User: A histidine sits among the hydrophobic and charged side chains of a largely helical site on ribonuclease 3 from Alphaproteobacteria. What does a minibinder need there?

Target: MSDLTPLQDRLGYRFRDETLLQRALTHGSFLALPGQADTRSNQRLEFLGDRVLGLAAAEWLFAERGDADEGDLTSAFHPLVRKEACAHIAEKMGLEEHMRTGSIESHGAKTRLSILGDACEAVLGAIYIDGGYDAAKGVFERFWIPEADHLFYTEKDAIVTLHEWALKRFRKAPTYVTIDQSGEAHAPVFEVEVRIADIQPALGKGRSLKQARREAAEAFIKREKLRER

Starting binder: MTVEQLSPRNRRVYDGALAAVELIDAEPGAESEEGGALKRSLYMLSAEILLDDQPTERSEASYERRFERLARAVAEFRRRQRQ

Predicted complex (target, then binder):
């Protein structure tokens, strides 16, 4: 058995049964013999850990964003729990140096990310079995919460793009003005105008204020060609 | 909402976020993957504050917690730039 004490110290959790942690770190490719992979690999732990992660993330968002509607909560949830996020967190945990996998040549970059993501979820599943939900939630809080803003905004968000551009060029943030709200209360349509300095405003429409603002920002960016060099 | 309309609490976070961007821009790694991601997060926080037309105690507290997390990440980033 390799020494897993350094990993447990990084996780902030000490296993009562370290064989659960070793199983979470064992990819099916390491178990070359048929009939052993599913029950001795991390696959079943990953299945459980996916749901543990989902509960911890949903619970945190519910508390953190008490004014958000269900659609906004759902939009914030996916970036926290998707495979790329789990792979990023696995790197922060230092999981890779402790993993047991098969041939290195069969693990390209996309396969490596999937293996790391699965292991991350499997570790949460193992912690849940060994120490219960509060232990797993503690590991979620330790690793996901510091990275949450990075996970939310990893790329080319139109609001961020336009905000940064306007501040750099004009030292003033964009202004978003709701110019129309129509439709029924349960199915509203918002129309929003984004205004920056004396540049022609751009319009956006959406079923939520947030969507309409994003569409307005996107329209401004495309018209003004802000993503081109 | 304009910057002039922000509560003192939200104004402190807004100004702090933009100041943190300037601190990142002063480092050699300002355009690295990590530096860029931190700046995007700080810009988004400042934008969300302005887009919150009816802030509550809960939303203002949330912005503060996000800034505190980001401020720690910026401090660590800057520390690594000096090693």
């Amino acid at each position: 058995m390799s020494d897993l004490t350094p990993l447990q110290d990084r996780l902030g959790y000490r296993f009562r049964d370290e064989t659960l942690l070793q199983r979470a770190l064992t990819h099916g490719s390491f178990l070359a013999l048929p009939g052993q992979a599913d029950t001795r690999s991390n696959q079943r732990l990953e299945f459980l850990g996916d749901r543990v992660l989902g509960l911890a993330a949903a619970e945190w968002l519910f508390a953190e964003r008490g004014d958000a509607d269900e659609g906004d909560l759902t939009s914030a949830f996916h970036p926290l729990v998707r495979k790329e996020a789990c792979a990023h967190i696995a790197e922060k945990m230092g999981l890779e140096e402790h993993m047991r996998t098969g041939s290195i040549e069969s693990h390209g970059a996309k396969t490596r990310l999937s293996i790391l993501g699965d292991a991350c979820e499997a570790v949460l599943g193992a912690i849940y079995i060994d120490g219960g939900y509060d232990a797993a939630k503690g590991v979620f809080e330790r690793f996901w919460i510091p990275e949450a803003d990075h996970l939310f905004y990893t790329e080319k968000d139109a609001i961020v793009t336009l905000h940064e551009w306007a501040l750099k060029r004009f030292r003033k943030a964009p202004t978003y003005v709701t110019i129309d709200q129509s439709g029924e209360a349960h199915a509203p349509v918002f129309e929003v105008e984004v205004r920056i300095a004396d540049i022609q405003p751009a319009l956006g429409k959406g079923r939520s204020l947030k969507q309409a603002r994003r569409e307005a920002a996107e329209a401004f960016i495309k018209r003004e060609k802000l993503r081109e060099r | 909402m304009t910057v002039e309309q922000l509560s003192p609490r939200n104004r402190r976070v807004y100004d702090g976020a933009l100041a943190a961007v300037e601190l990142i821009d002063a480092e050699p790694g300002a355009e690295s993957e990590e530096g860029g991601a931190l700046k995007r997060s700080l810009y988004m926080l400042s934008a969300e504050i302005l887009l919150d037309d009816q802030p509550t105690e809960r939303s203002e507290a949330s912005y503060e917690r996000r800034f505190e997390r980001l401020a720690r990440a910026v401090a660590e980033f800057r520390r690594r730039q000096r090693q």

Advisor: That histidine is target H163, and it faces the binder's second helix. Every structure and binding change here is predicted by a model, not measured. Edits are always to the binder, and each variant is built on the best design so far, the parent.

User: Binder S46 hydrogen-bonds to target H163, and A47 rests against it. I need a binder at least as good as the parent. Does S46L+A47S clear that bar?

Advisor: No, it is predicted to fall far short. S47 takes over the hydrogen bond, L46 only grazes target H163 and L167, and binder L18 and Y43 each lose a contact there. The pair probably disturbs the fit around the histidine.

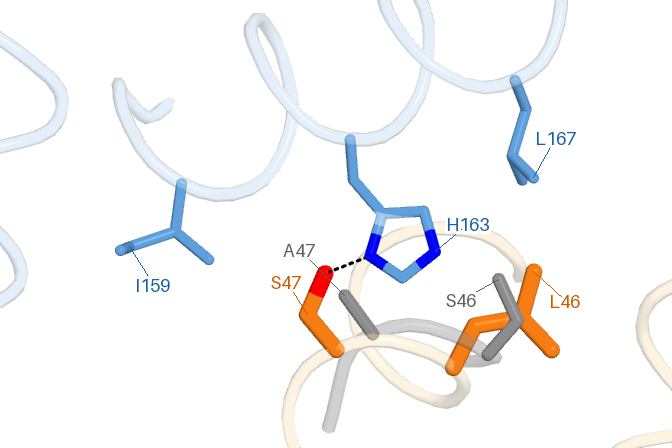
S46L+A47S, with old side chains gray, new ones orange, and target I159, H163 and L167 blue. In every panel, a dashed line is a polar contact in that particular model; the text goes by what most predictions agree on, which may be fewer bonds.

User: Binder R40 and S41 hydrogen-bond to the target backbone at T154 and D149, and A47 meets the histidine. Thinking about R40A+S41G+A47K. Worth it?

Advisor: Probably not; binding is predicted to fall. A40 touches target Y153, G41 has no stable partner, and K47 lies across target I159, V160 and H163. The lost hydrogen bonds or the lysine's bulk could be responsible.

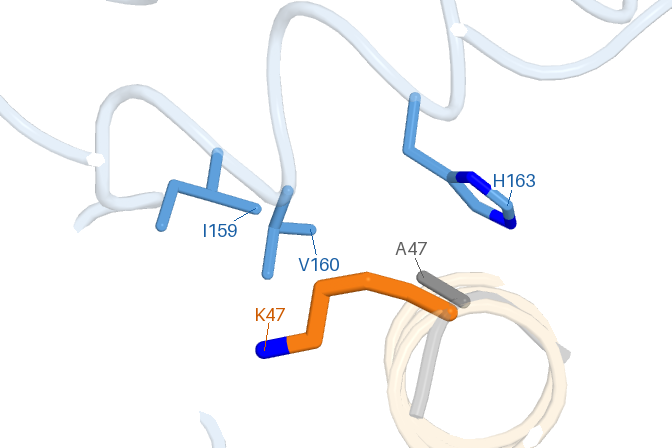
A47K beside target I159, V160 and H163.

User: Binder R58 brushes target F62 and G66, while S41 and A47 meet target D149 and H163. In the model, does S41H+A47E+R58A tighten or loosen the complex?

Advisor: It loosens it greatly, leaving no reliable arrangement from which to read contacts. One possibility is that a charged glutamate fits poorly in the alanine's place.

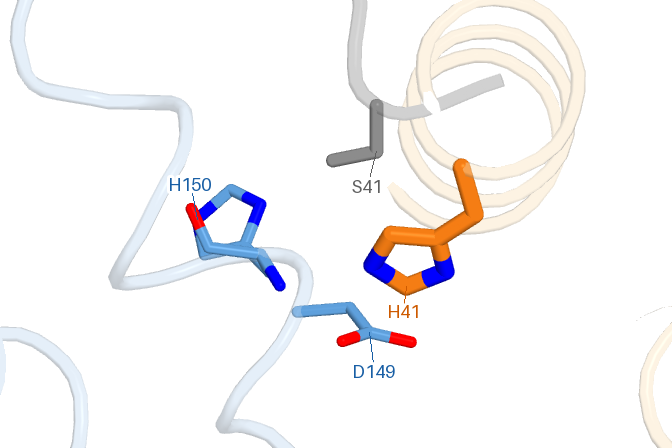
S41H near target D149 and H150.

User: Binder Y43 lies against target H163, E164 and L167, and binder L70 against target D149. Does Y43R+L70R leave the target bound more firmly?

Advisor: No, much less firmly in the prediction, and the binder's placement becomes uncertain. Trading two packing side chains for flexible, charged ones plausibly removes support, though their effects cannot be separated.

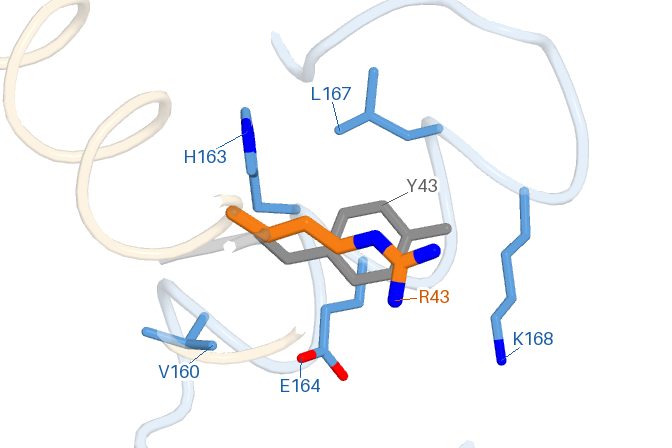
Y43R with target H163, E164 and L167.

User: Binder M44 nestles against target Y153, I159 and V160, while A73 has no lasting contact. How would a binder carrying M44R+A73K fare?

Advisor: Likely better, so this becomes the parent. The binder shifts, with R44 forming salt bridges to target E155 and D157 and a hydrogen bond to the F152 backbone. K73 pairs with target D149. Matching these acidic groups with positive charge probably helps, but neither edit can claim the gain alone.

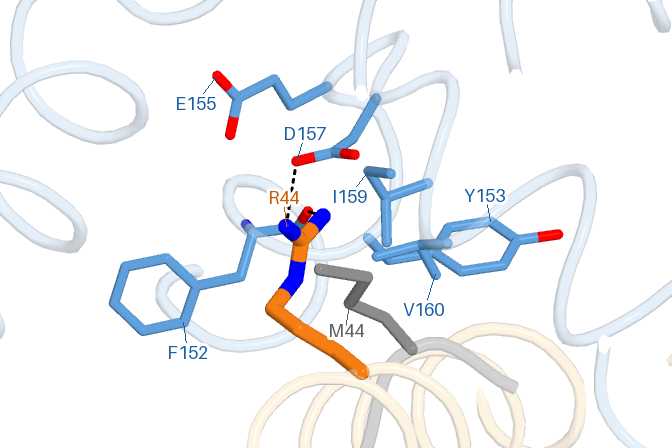
M44R among target F152, E155, D157 and V160.

User: Binder R44 now holds those bridges, L51 touches target I159, Y176 and R213, and binder R65 is unengaged. How does binding shift with R44V+L51Y+R65K?

Advisor: It shows no real predicted shift, so the parent stays. V44 touches target V160, Y51 adds a hydrogen bond to the target P174 backbone, and K65 pairs with target E64. Either these offset the lost bridges, or the bridges matter little.

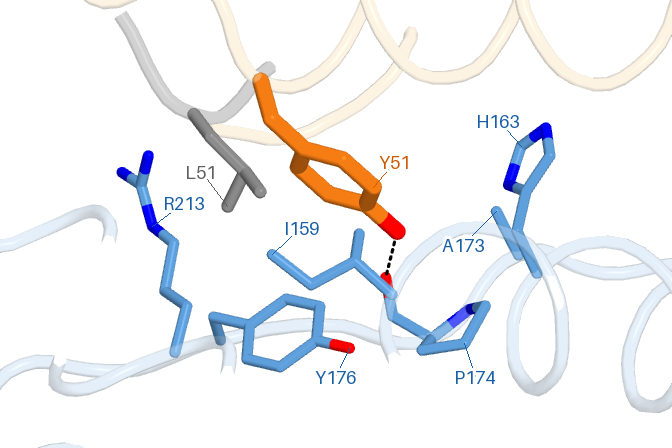
L51Y beside target I159, P174, Y176 and R213.

User: Binder L51 sits against target I159, Y176 and R213, R69 near target R65, and K73 opposite target D149. Does L51A+R69S+K73E at least match the parent?

Advisor: No, it is predicted to fall short. A51 keeps only its backbone hydrogen bond to target R213, and S69 and E73 find no stable partners. Lost leucine packing and the broken salt bridge are both plausible causes.

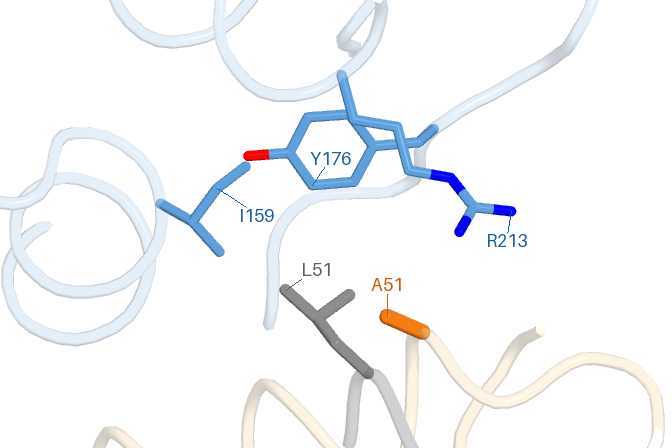
L51A with target I159, Y176 and R213.

User: Binder L18 leans on target L167, and A47 meets target H163 through packing and a backbone hydrogen bond. Is L18Q+A47D worth it?

Advisor: Probably not; predicted binding drops sharply, with no dependable placement. Every variant replacing A47 loses ground, suggesting that this spot prefers something small and nonpolar, although other edits always come along.

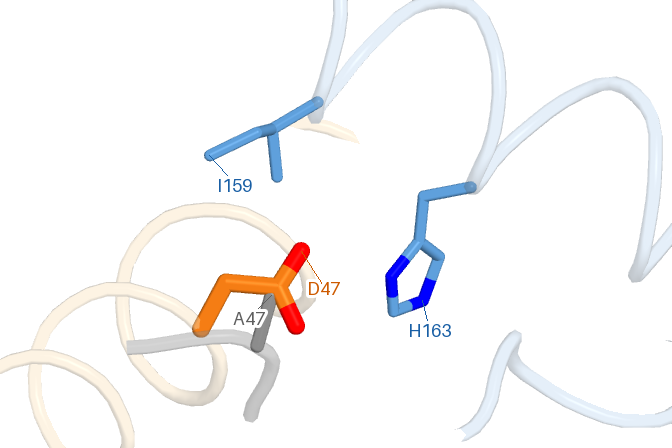
A47D beside target I159 and H163.

User: Binder R40 touches target Y153 and V160 and forms a salt bridge with E164, while S41 skims target D149. Does R40I+S41N tighten or loosen the complex?

Advisor: Neither; the modelled strength is about unchanged. I40 contacts target K156, and N41 hydrogen-bonds to the target D149 backbone and touches Y153. These may balance the arginine's lost interactions.

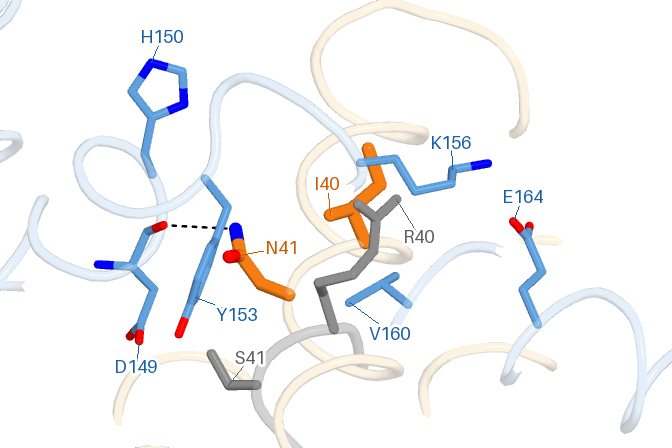
R40I+S41N near target D149, Y153 and K156.

User: Binder S41 is beside target D149, Y43 covers target H163, E164 and L167, and R69 is near target R65. Does S41D+Y43F+R69K hold the target more firmly?

Advisor: No, about as firmly, by prediction. F43 keeps the tyrosine's packing, so the hydroxyl looks dispensable. D41 brings like charge close to target D149, while K69 no longer crowds target R65, perhaps exchanging one repulsion for another.

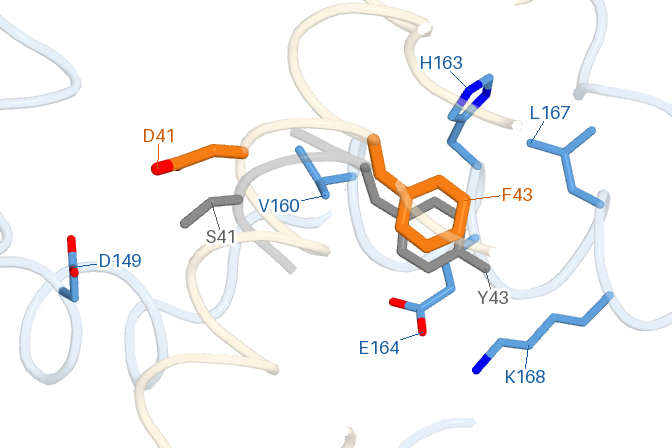
S41D+Y43F with target D149, H163, E164 and L167.

User: Binder L38 makes no regular contact, and R40 engages target Y153, V160 and E164. How would L38M+R40F fare?

Advisor: Likely on par with the parent. M38 stays unengaged, while F40 settles against target F152, Y153, K156 and V160. Aromatic packing seems able to replace the arginine's polar bonds.

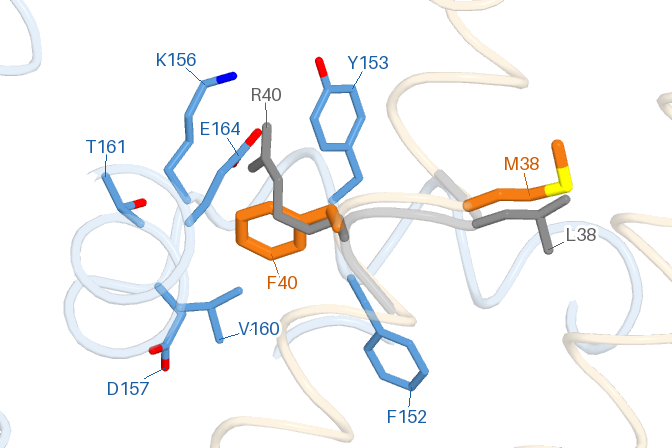
L38M+R40F with target F152, Y153, K156 and V160.

User: Binder Y43 covers target H163, E164 and L167. Binder L51 touches target I159 and Y176, its backbone bonding to R213. How does binding shift with Y43F+L51F?

Advisor: It shifts downward in the model. Both rings keep their packing partners, but F51 loses the hydrogen bond. Since Y43F is tolerated in another variant, and the tolerated Y51 keeps that bond, its loss is the likelier cause.

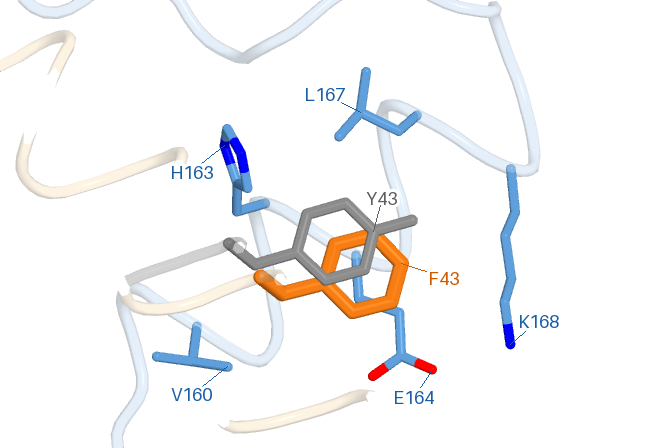
Y43F against target H163, E164 and L167.

User: Binder G36 and R58 only graze target Y153 and D67, respectively. Is G36I+R58H at least as good as the parent?

Advisor: Yes, it is predicted to match it. Neither new side chain holds on to the target, and the old contacts were probably too light to be missed.

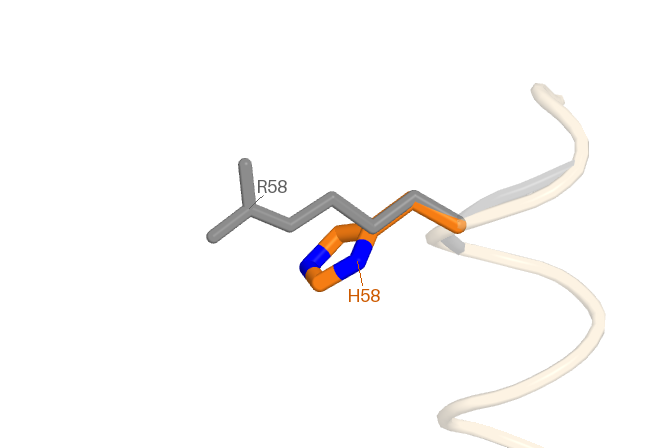
R58H, with the old binder laid onto the new pose and no target residue close enough to draw.

User: Binder A37 rests on target Y153, and L38 has no partner. Is A37R+L38I worth making?

Advisor: Not for binding; no change is expected. R37 still lies against target Y153, and I38 remains free. Salt bridges appear from the binder's third helix while binder E33 releases target H150, possibly an even trade.

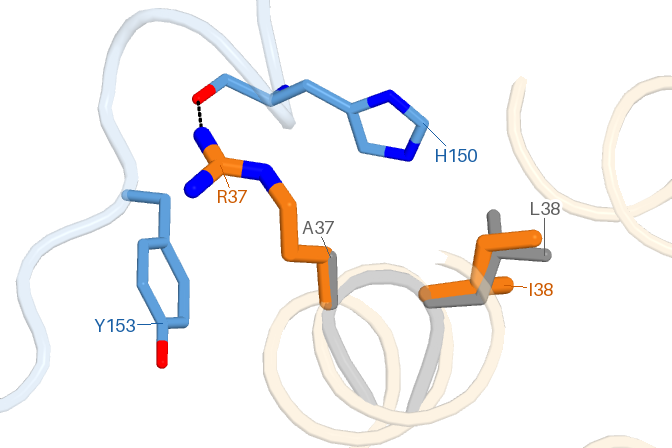
A37R+L38I near target H150 and Y153, with the old binder laid onto the new pose.

User: Binder R40 spans target Y153, V160 and E164, and S46 hydrogen-bonds to target H163. Does R40W+S46M tighten or loosen the modelled complex?

Advisor: Neither. W40 spreads over target Y153, K156, D157, V160 and T161, and M46 leans on the histidine, while binder L18 loses target L167. The serine's hydrogen bond appears replaceable, and a broader ring does not guarantee a gain.

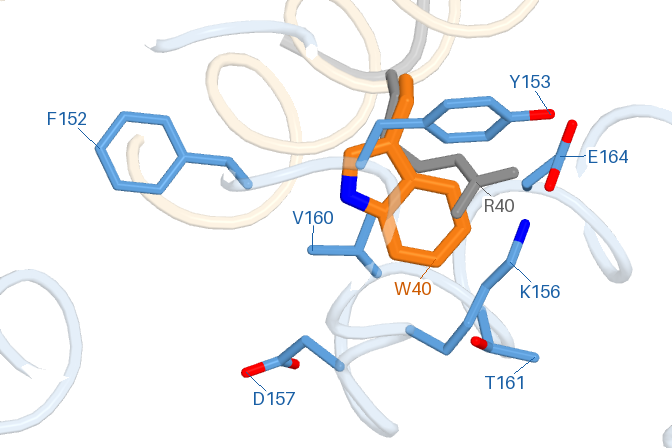
R40W among target Y153, K156, D157, V160 and T161.

User: Binder S41 and R58 lightly touch target D149 and D67, and L51 meets target I159, Y176 and R213. Does S41V+L51M+R58Q bind more firmly?

Advisor: No, just as firmly in the prediction. V41 contacts target D149 and Y153, and Q58 meets target G66. M51 preserves the leucine's packing and backbone bond, as might be expected of a flexible hydrophobic residue of similar size.

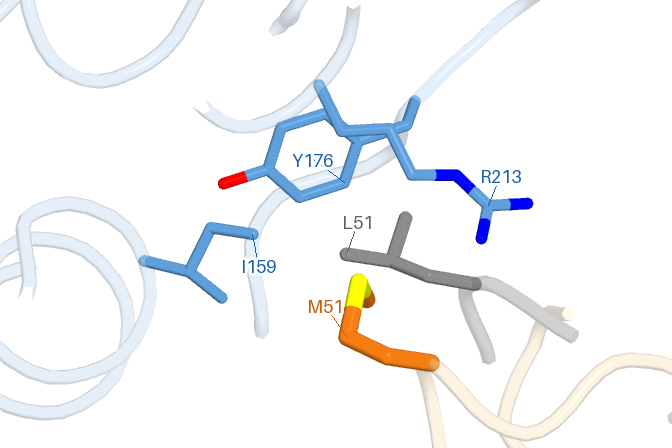
L51M against target I159, Y176 and R213.

User: R40G+L51M+R69K replaces that leucine again, along with the arginine reaching target Y153, V160 and E164 and the one near target R65. How would it fare?

Advisor: Likely level with the parent. G40 hardly reaches target Y153, M51 retains the leucine's contacts, and K69 pairs with target E64. Binder R40 seems dispensable, though new contacts, including binder E22 with target R171, may compensate.

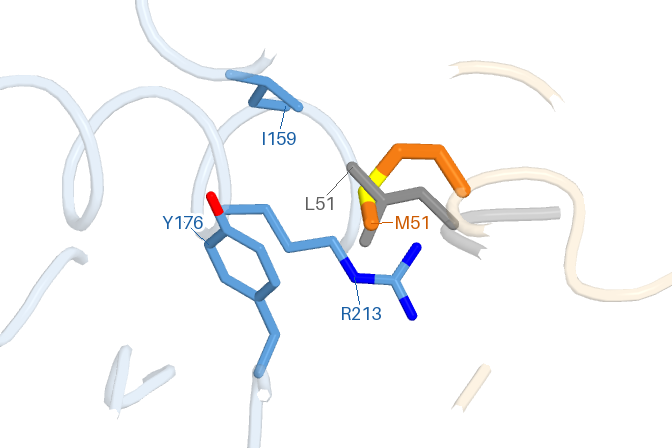
L51M beside target I159, Y176 and R213.

User: Binder G36 and S41 skim target Y153 and D149, while R40 bonds to target E164 and the Y153 backbone. How does binding shift with G36M+R40Y+S41N?

Advisor: It is predicted to shift upward, making this the parent. M36 rests on target Y153. Y40 lies against target F152, Y153, K156 and V160 and hydrogen-bonds to the D157 backbone, while N41 bonds to the target D149 backbone. Earlier variants with N41 or a ring at 40 only break even, so the gain may come from the tyrosine's hydrogen bond, the methionine, or the combination.

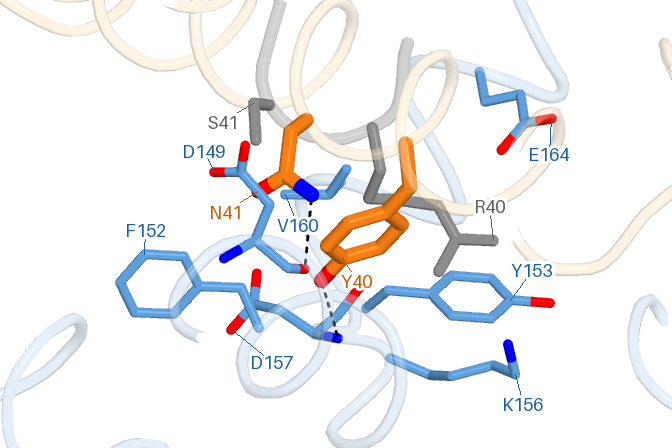
R40Y+S41N among target D149, F152, Y153, K156, D157 and V160.

User: Which design comes out best overall?

Advisor: The one carrying G36M+R40Y+S41N+M44R+A73K, which is predicted with a confident interface and far better binding than the start.

Final binder: MTVEQLSPRNRRVYDGALAAVELIDAEPGAESEEGMALKYNLYRLSAEILLDDQPTERSEASYERRFERLARKVAEFRRRQRQ

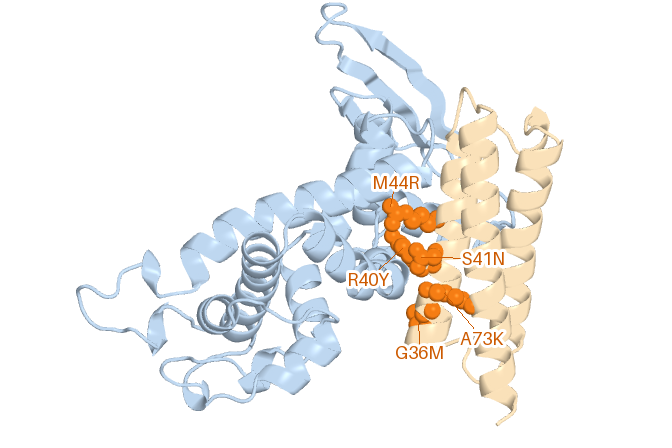
The whole final complex, with the target pale blue, the binder pale orange, and side chains that differ from the start as orange spheres.

User: So what does this target want from a binder?

Advisor: The predictions favor a helix fitted closely against target H163, with alanine at binder position 47 and an aromatic ring at 43. At binder 51, they favor a side chain such as leucine or methionine that covers target I159 and Y176 while preserving the backbone bond to R213.

Farther along the site, the best modelled combination has binder M36 and Y40 around target Y153, binder N41 and K73 engaging target D149, and binder R44 against target F152 and V160. That arginine no longer shows its salt bridges in the final design, so its charge may be optional. These residues arrive in groups, leaving individual credit uncertain.

The variants predicted to lose binding suggest avoiding larger or polar residues at binder 47, arginines at 43 and 70 together, phenylalanine at 51, and trimming 51 to alanine while reversing the charge at 73.